Target, a cupin domain-containing protein from Pseudomonadota (possibly one domain of it): MIIFDEAASVELAPWPELAELSFVRVLDGSPVHKGVHLFGDFNSPLQAGVWECSEGKFKYTYPGNEICVIVEGMVDIIDMSGHVTALKAGSVFFTIKGESVVWDIKKKIRKIFMVS

Starting design, a 70-residue minibinder: SEDEAEIRRLEREARRLLRRHSRTREGRQAARIYREMKRAVPGKGELKQFLAIFIALLKIALALARRRRR

The site was a largely hydrophobic face of the target's strands, including I67, V69, F94, I112 and M114, with loop residues and the charged K88 around it. The binder met it mainly with its second and third helices. All structures here were modeled, and every outcome is a prediction from those models rather than a measurement.

## Variant 1: E36R

E36R left predicted binding about the same. In the binder's second helix, E36 had rested against target F94 and I96, whereas arginine touched only I96. The reversed charge found no partner, and the starting design stayed the best so far.

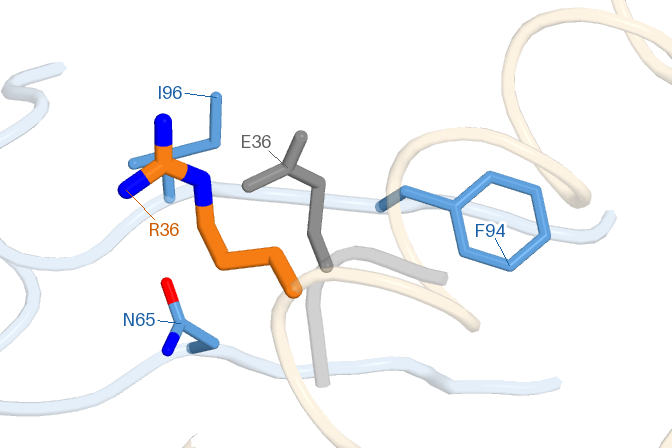
E36R near target N65, F94 and I96, with the old side chain gray, the new one orange and target residues blue. These views use one predicted model apiece and draw its polar contacts as dashes; the text follows the consensus of the predictions, so the two can differ.

## Variant 2: F50M

F50M was predicted to weaken binding. In the third helix, F50 had packed against target L46 and M114; with methionine, the model could not place the binder reliably. A flexible chain probably filled this hydrophobic spot less well than a broad, rigid ring. The change was dropped.

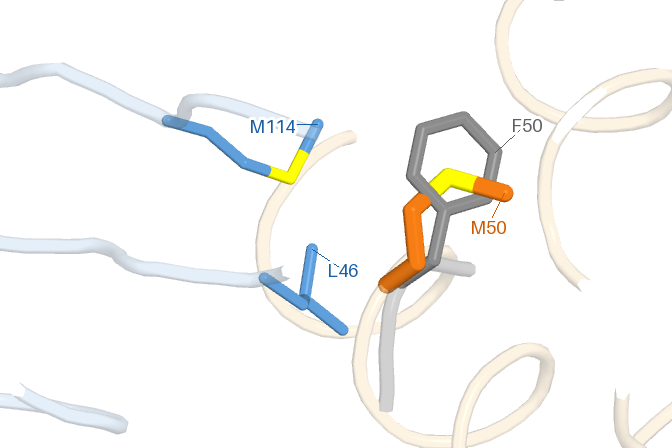
F50M beside target L46 and M114.

## Variant 3: Q49P, K59M, R67G

Together, Q49P, K59M and R67G were computed to be unfavorable and were discarded. Binder Q49 had lain against target F39, while binder R67 only grazed target F4 and binder K59 had no lasting partner. No dependable binding arrangement emerged. Proline and glycine both tend to destabilize helices, so the third helix itself may have suffered.

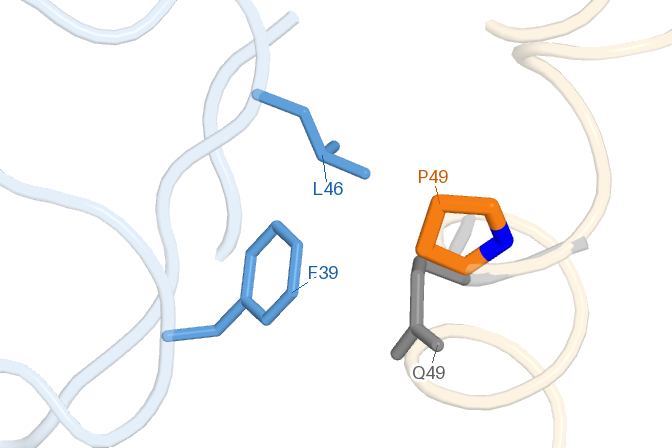
Q49P near target F39 and L46, with the variant overlaid on the earlier pose.

## Variant 4: I33A, F54Y, L64I

With I33A, F54Y and L64I, the design was far more likely to bind, by the model. Binder A33 still touched target I67 and F94, and binder Y54 still touched target I67 and M114. Binder position 64 traded target F4 for A89 while keeping G90.

Elsewhere, binder E26 and Q29 reached target V92, and Q29 hydrogen-bonded to the target backbone at F94. The small alanine may have let the second helix settle closer, though no change was tested alone. This became the best design so far.

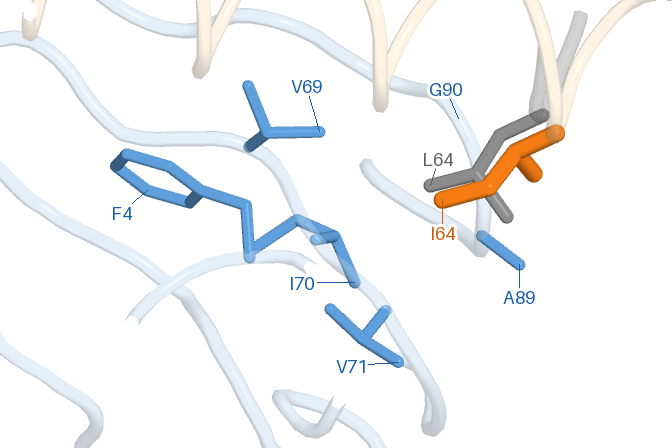
L64I among target F4, V69, V71, A89 and G90.

## Variant 5: E26P, A52K, I53R, L57K

E26P, A52K, I53R and L57K were expected to hurt greatly and were not kept. Binder I53 and L57 had covered target F39, A48, I112 and M114, so charges there would be costly to bury. Proline also replaced binder E26, which had touched target S91 and V92, while binder A52 had lacked a steady contact. The resulting placement was uncertain.

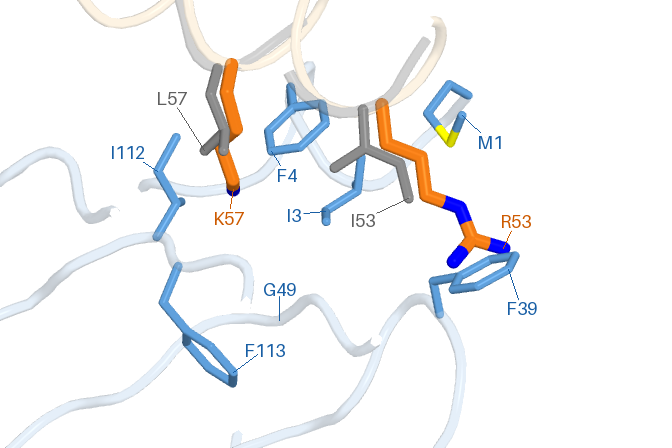
L57K and I53R near target F4, F39 and I112, overlaid on the earlier pose.

## Variant 6: E26V, R32L, F50P, R68Q

The combination E26V, R32L, F50P and R68Q was computed to be strongly unfavorable. The original residues had touched target S91 and V92, F94, L46 and M114, and A89, respectively; afterward the model found no convincing fit. F50P was a plausible culprit, removing an aromatic ring and straining the helix. Any relief from removing binder R68's charge near target K88 could not be judged, and all were dropped.

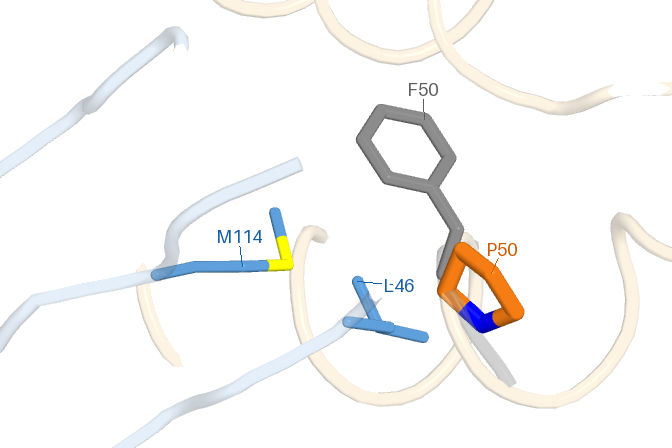
F50P beside target L46 and M114, overlaid on the earlier pose.

## Variant 7: A52V

A52V made essentially no difference to predicted binding. Neither side chain at this third-helix position contacted the target consistently, so the added bulk apparently had nothing to pack against. Alanine stayed.

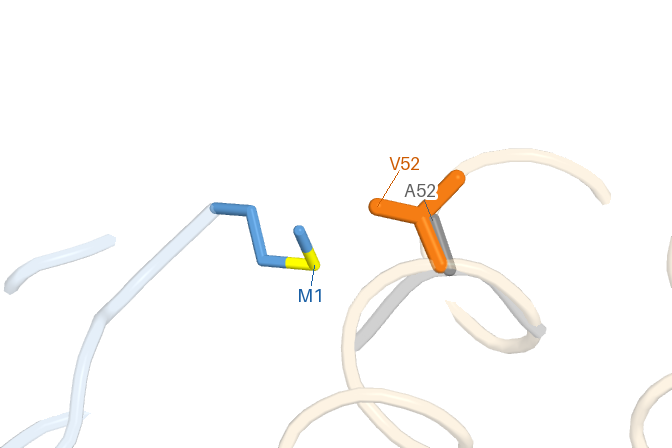
A52V with target M1.

## Variant 8: E36R

This time E36R was predicted to strengthen binding. Glutamate had only touched target F94. Arginine packed against target F94 and I96, hydrogen-bonded to the F94 backbone and formed a salt bridge with target E99. The binder also shifted: its E26 paired with target K88, while its E26 and Q29 left target V92.

The same change had been neutral in variant 1, so the changes from variant 4 presumably allowed arginine to reach its partners. This became the best design so far.

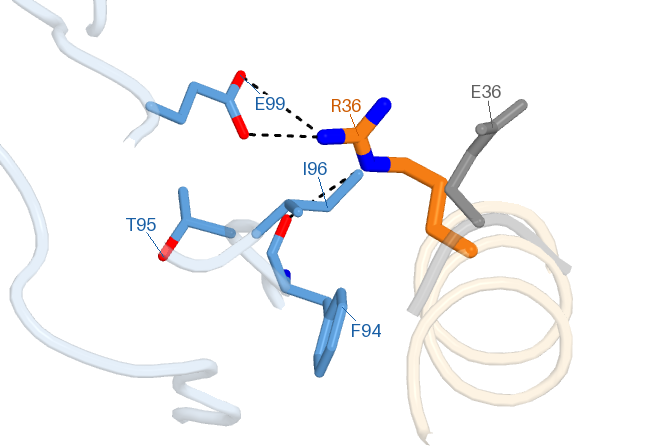
E36R with target F94, T95, I96 and E99, the old binder overlaid on the new pose.

## Variant 9: R36E, I53V, A61V, I64L

R36E, I53V, A61V and I64L made the design far less likely to bind, by the model, and were rejected. Restoring glutamate removed the salt bridge to target E99 and the backbone hydrogen bond, probably explaining part of the loss. In a shifted arrangement, binder L64 lost target V71 and A89, binder V61 moved from target G90 to V92, and binder V53 added target F39.

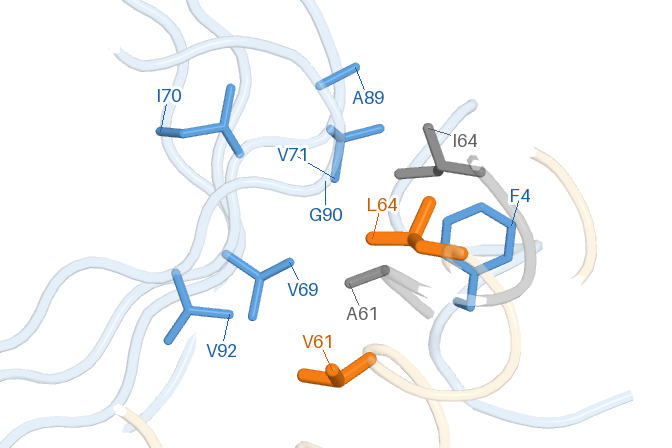
I64L and A61V near target F4, V71, A89, G90 and V92.

## Variant 10: A40L, E46D, I53L, I60A

A40L, E46D, I53L and I60A were expected to hurt. Binder position 40 lost its packing on target F94 and I96, the shorter binder D46 lost a hydrogen bond to target S116, and binder A60 only brushed target F4 and I112. The binder shifted, and its L53 reached target F39, L46 and A48, but that apparently did not compensate. None was retained.

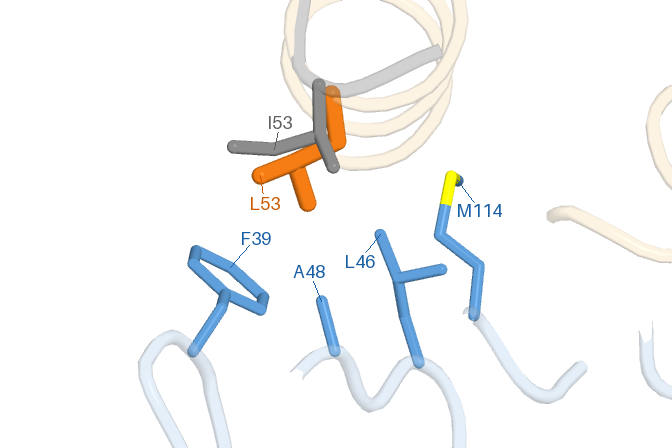
I53L among target F39, L46, A48 and M114, the old binder overlaid on the new pose.

## Variant 11: Q29H, M37K, A56L

Q29H, M37K and A56L were predicted to weaken binding sharply, and were set aside. Binder Q29 had hydrogen-bonded to target S91 and the A86 backbone, binder M37 had covered target F94, and binder A56 had skimmed target F4. The variant could not be positioned with confidence. Lysine's charge against F94 was one likely problem, though disturbed hydrogen bonds or crowding could also have contributed.

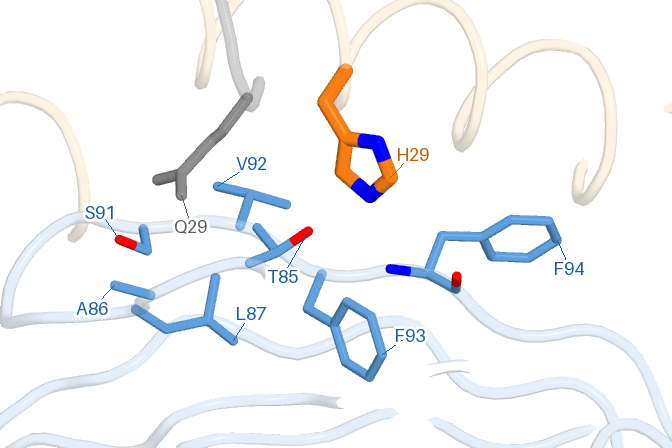
Q29H near target A86, S91, V92 and F94.

## Variant 12: E26Q, Q29L, A33F

The model rated E26Q, Q29L and A33F as highly unfavorable, and found no reliable placement. Glutamine could not keep binder E26's salt bridge to target K88, nor leucine the side-chain hydrogen bonding of binder Q29. Phenylalanine may also have been too large where binder A33 met target V92 and F93. These changes were dropped.

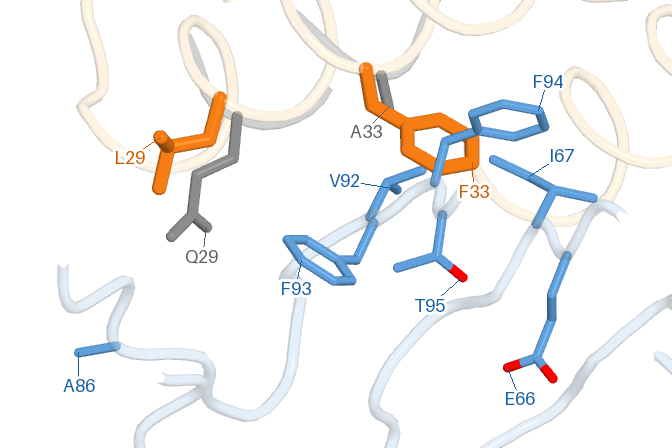
A33F and Q29L near target A86, V92, F93 and F94, overlaid on the earlier pose.

## Variant 13: R25Y, A40Y, I53V, A65G

R25Y, A40Y, I53V and A65G were expected to help. Binder R25 had held a positive charge near target K88; tyrosine instead packed against K88 and S91 and hydrogen-bonded to S91. Binder V53 added target F4 to M114, binder Y40 kept target I96 but not F94, and binder position 65 remained without a steady contact.

Relieving the repulsion may have helped, although the changes were not separated. Despite losing binder E26's salt bridge and binder Q29's hydrogen bonds, this became the best design so far.

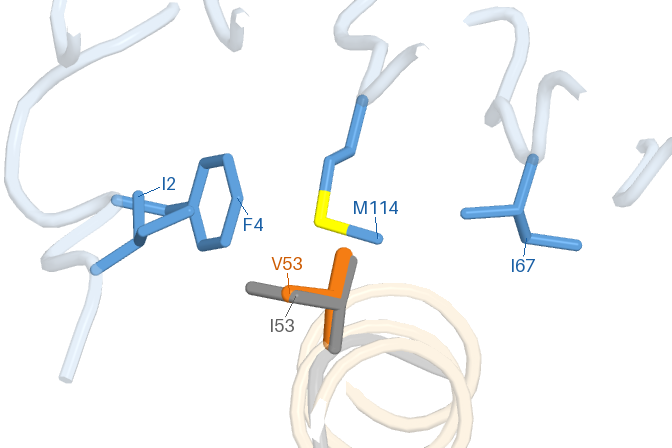
I53V among target I2, F4, I67 and M114.

## Variant 14: A52L, A61V, I64L

Binding was predicted to be much weaker with A52L, A61V and I64L, so none was kept. Binder I64 had packed against target V71, A89 and G90, but leucine barely reached G90. Binder V61 still touched G90, binder L52 had no regular partner, and binder Y25 lost its hold on target K88 and S91. Variant 9 shared A61V and I64L, suggesting that one or both fitted poorly here.

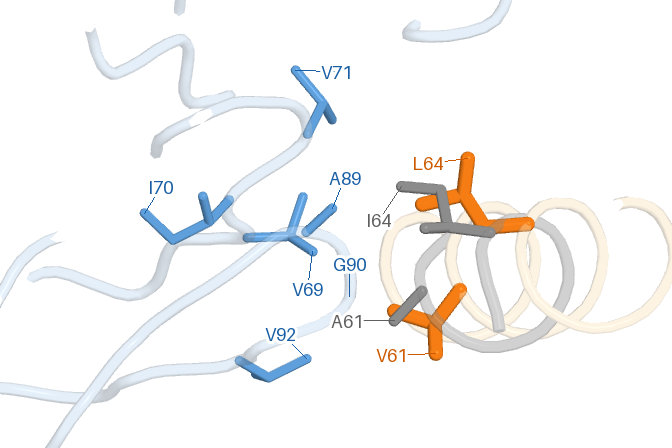
I64L and A61V near target V69, V71, A89, G90 and V92.

## Variant 15: A33D

A33D alone was expected to hurt badly and was rejected. Alanine had sat against target V92 and F93; aspartate touched F93 and F94 and hydrogen-bonded to the F94 backbone. Binder Y25 and A30 also lost contacts. Burying a charge among hydrophobic residues probably cost more than the hydrogen bond returned.

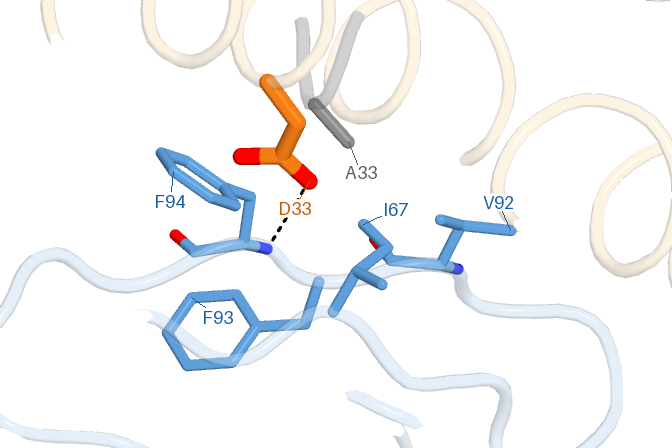
A33D among target I67, V92, F93 and F94.

## Variant 16: A33V, Q49L, I64M

A33V, Q49L and I64M left the design less likely to bind, by the model, and were discarded. Binder V33 and L49 kept the same partners, while binder M64 lost target G90. Binder V53 and Y54 also lost target F4 and I67, respectively, although binder I60 gained F4. These mixed differences did not clearly explain the result.

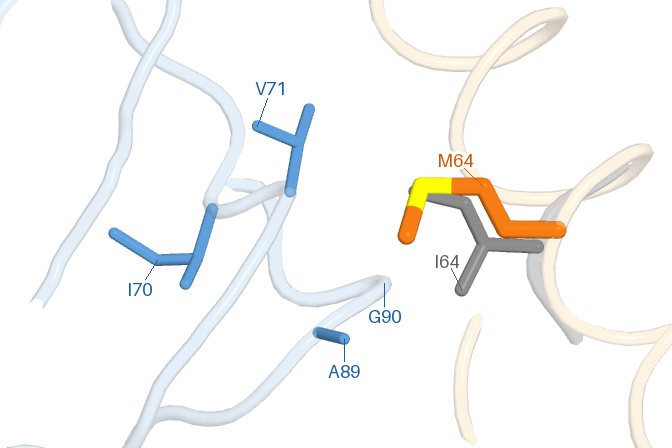
I64M beside target I70, V71, A89 and G90.

## What this target wanted

The best design overall was variant 13, carrying R25Y, I33A, E36R, A40Y, I53V, F54Y, L64I and A65G. Its interface was modeled with confidence, and it was predicted to bind far better than the start.

Final design: SEDEAEIRRLEREARRLLRRHSRTYEGRQAARAYRRMKRYVPGKGELKQFLAVYIALLKIALAIGRRRRR

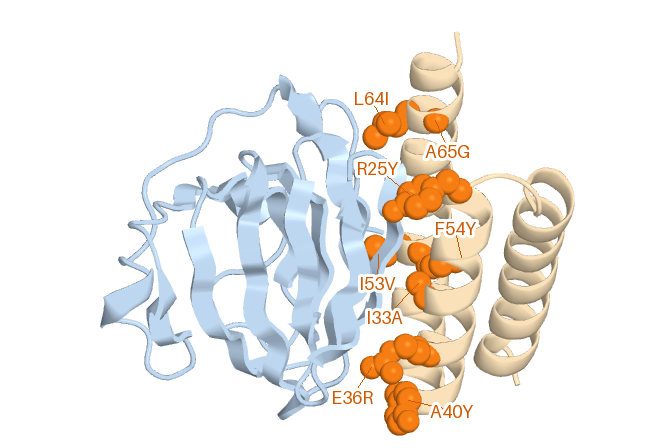
The final complex, with the target pale blue, the binder pale orange and side chains differing from the start as orange spheres.

The predictions favored a hydrophobic third helix. Binder F50, V53, Y54 and L57 covered the patch around target F4, I67, V69, I112 and M114, with phenylalanine preferred to methionine at 50. A small A61 and a branched I64 suited the surface around target G90, though that evidence came from combined changes.

On the second helix, the favored design had alanine at 33 against target V92 and F93, methionine at 37 on target F94, and an uncharged tyrosine at 25 beside target K88. Arginine at 36 was favored when it could reach target E99.

The predictions argued against aspartate at binder position 33. With less certainty, they also disfavored bulk there, charges at binder positions 37, 53 and 57, and prolines in the contacting helices.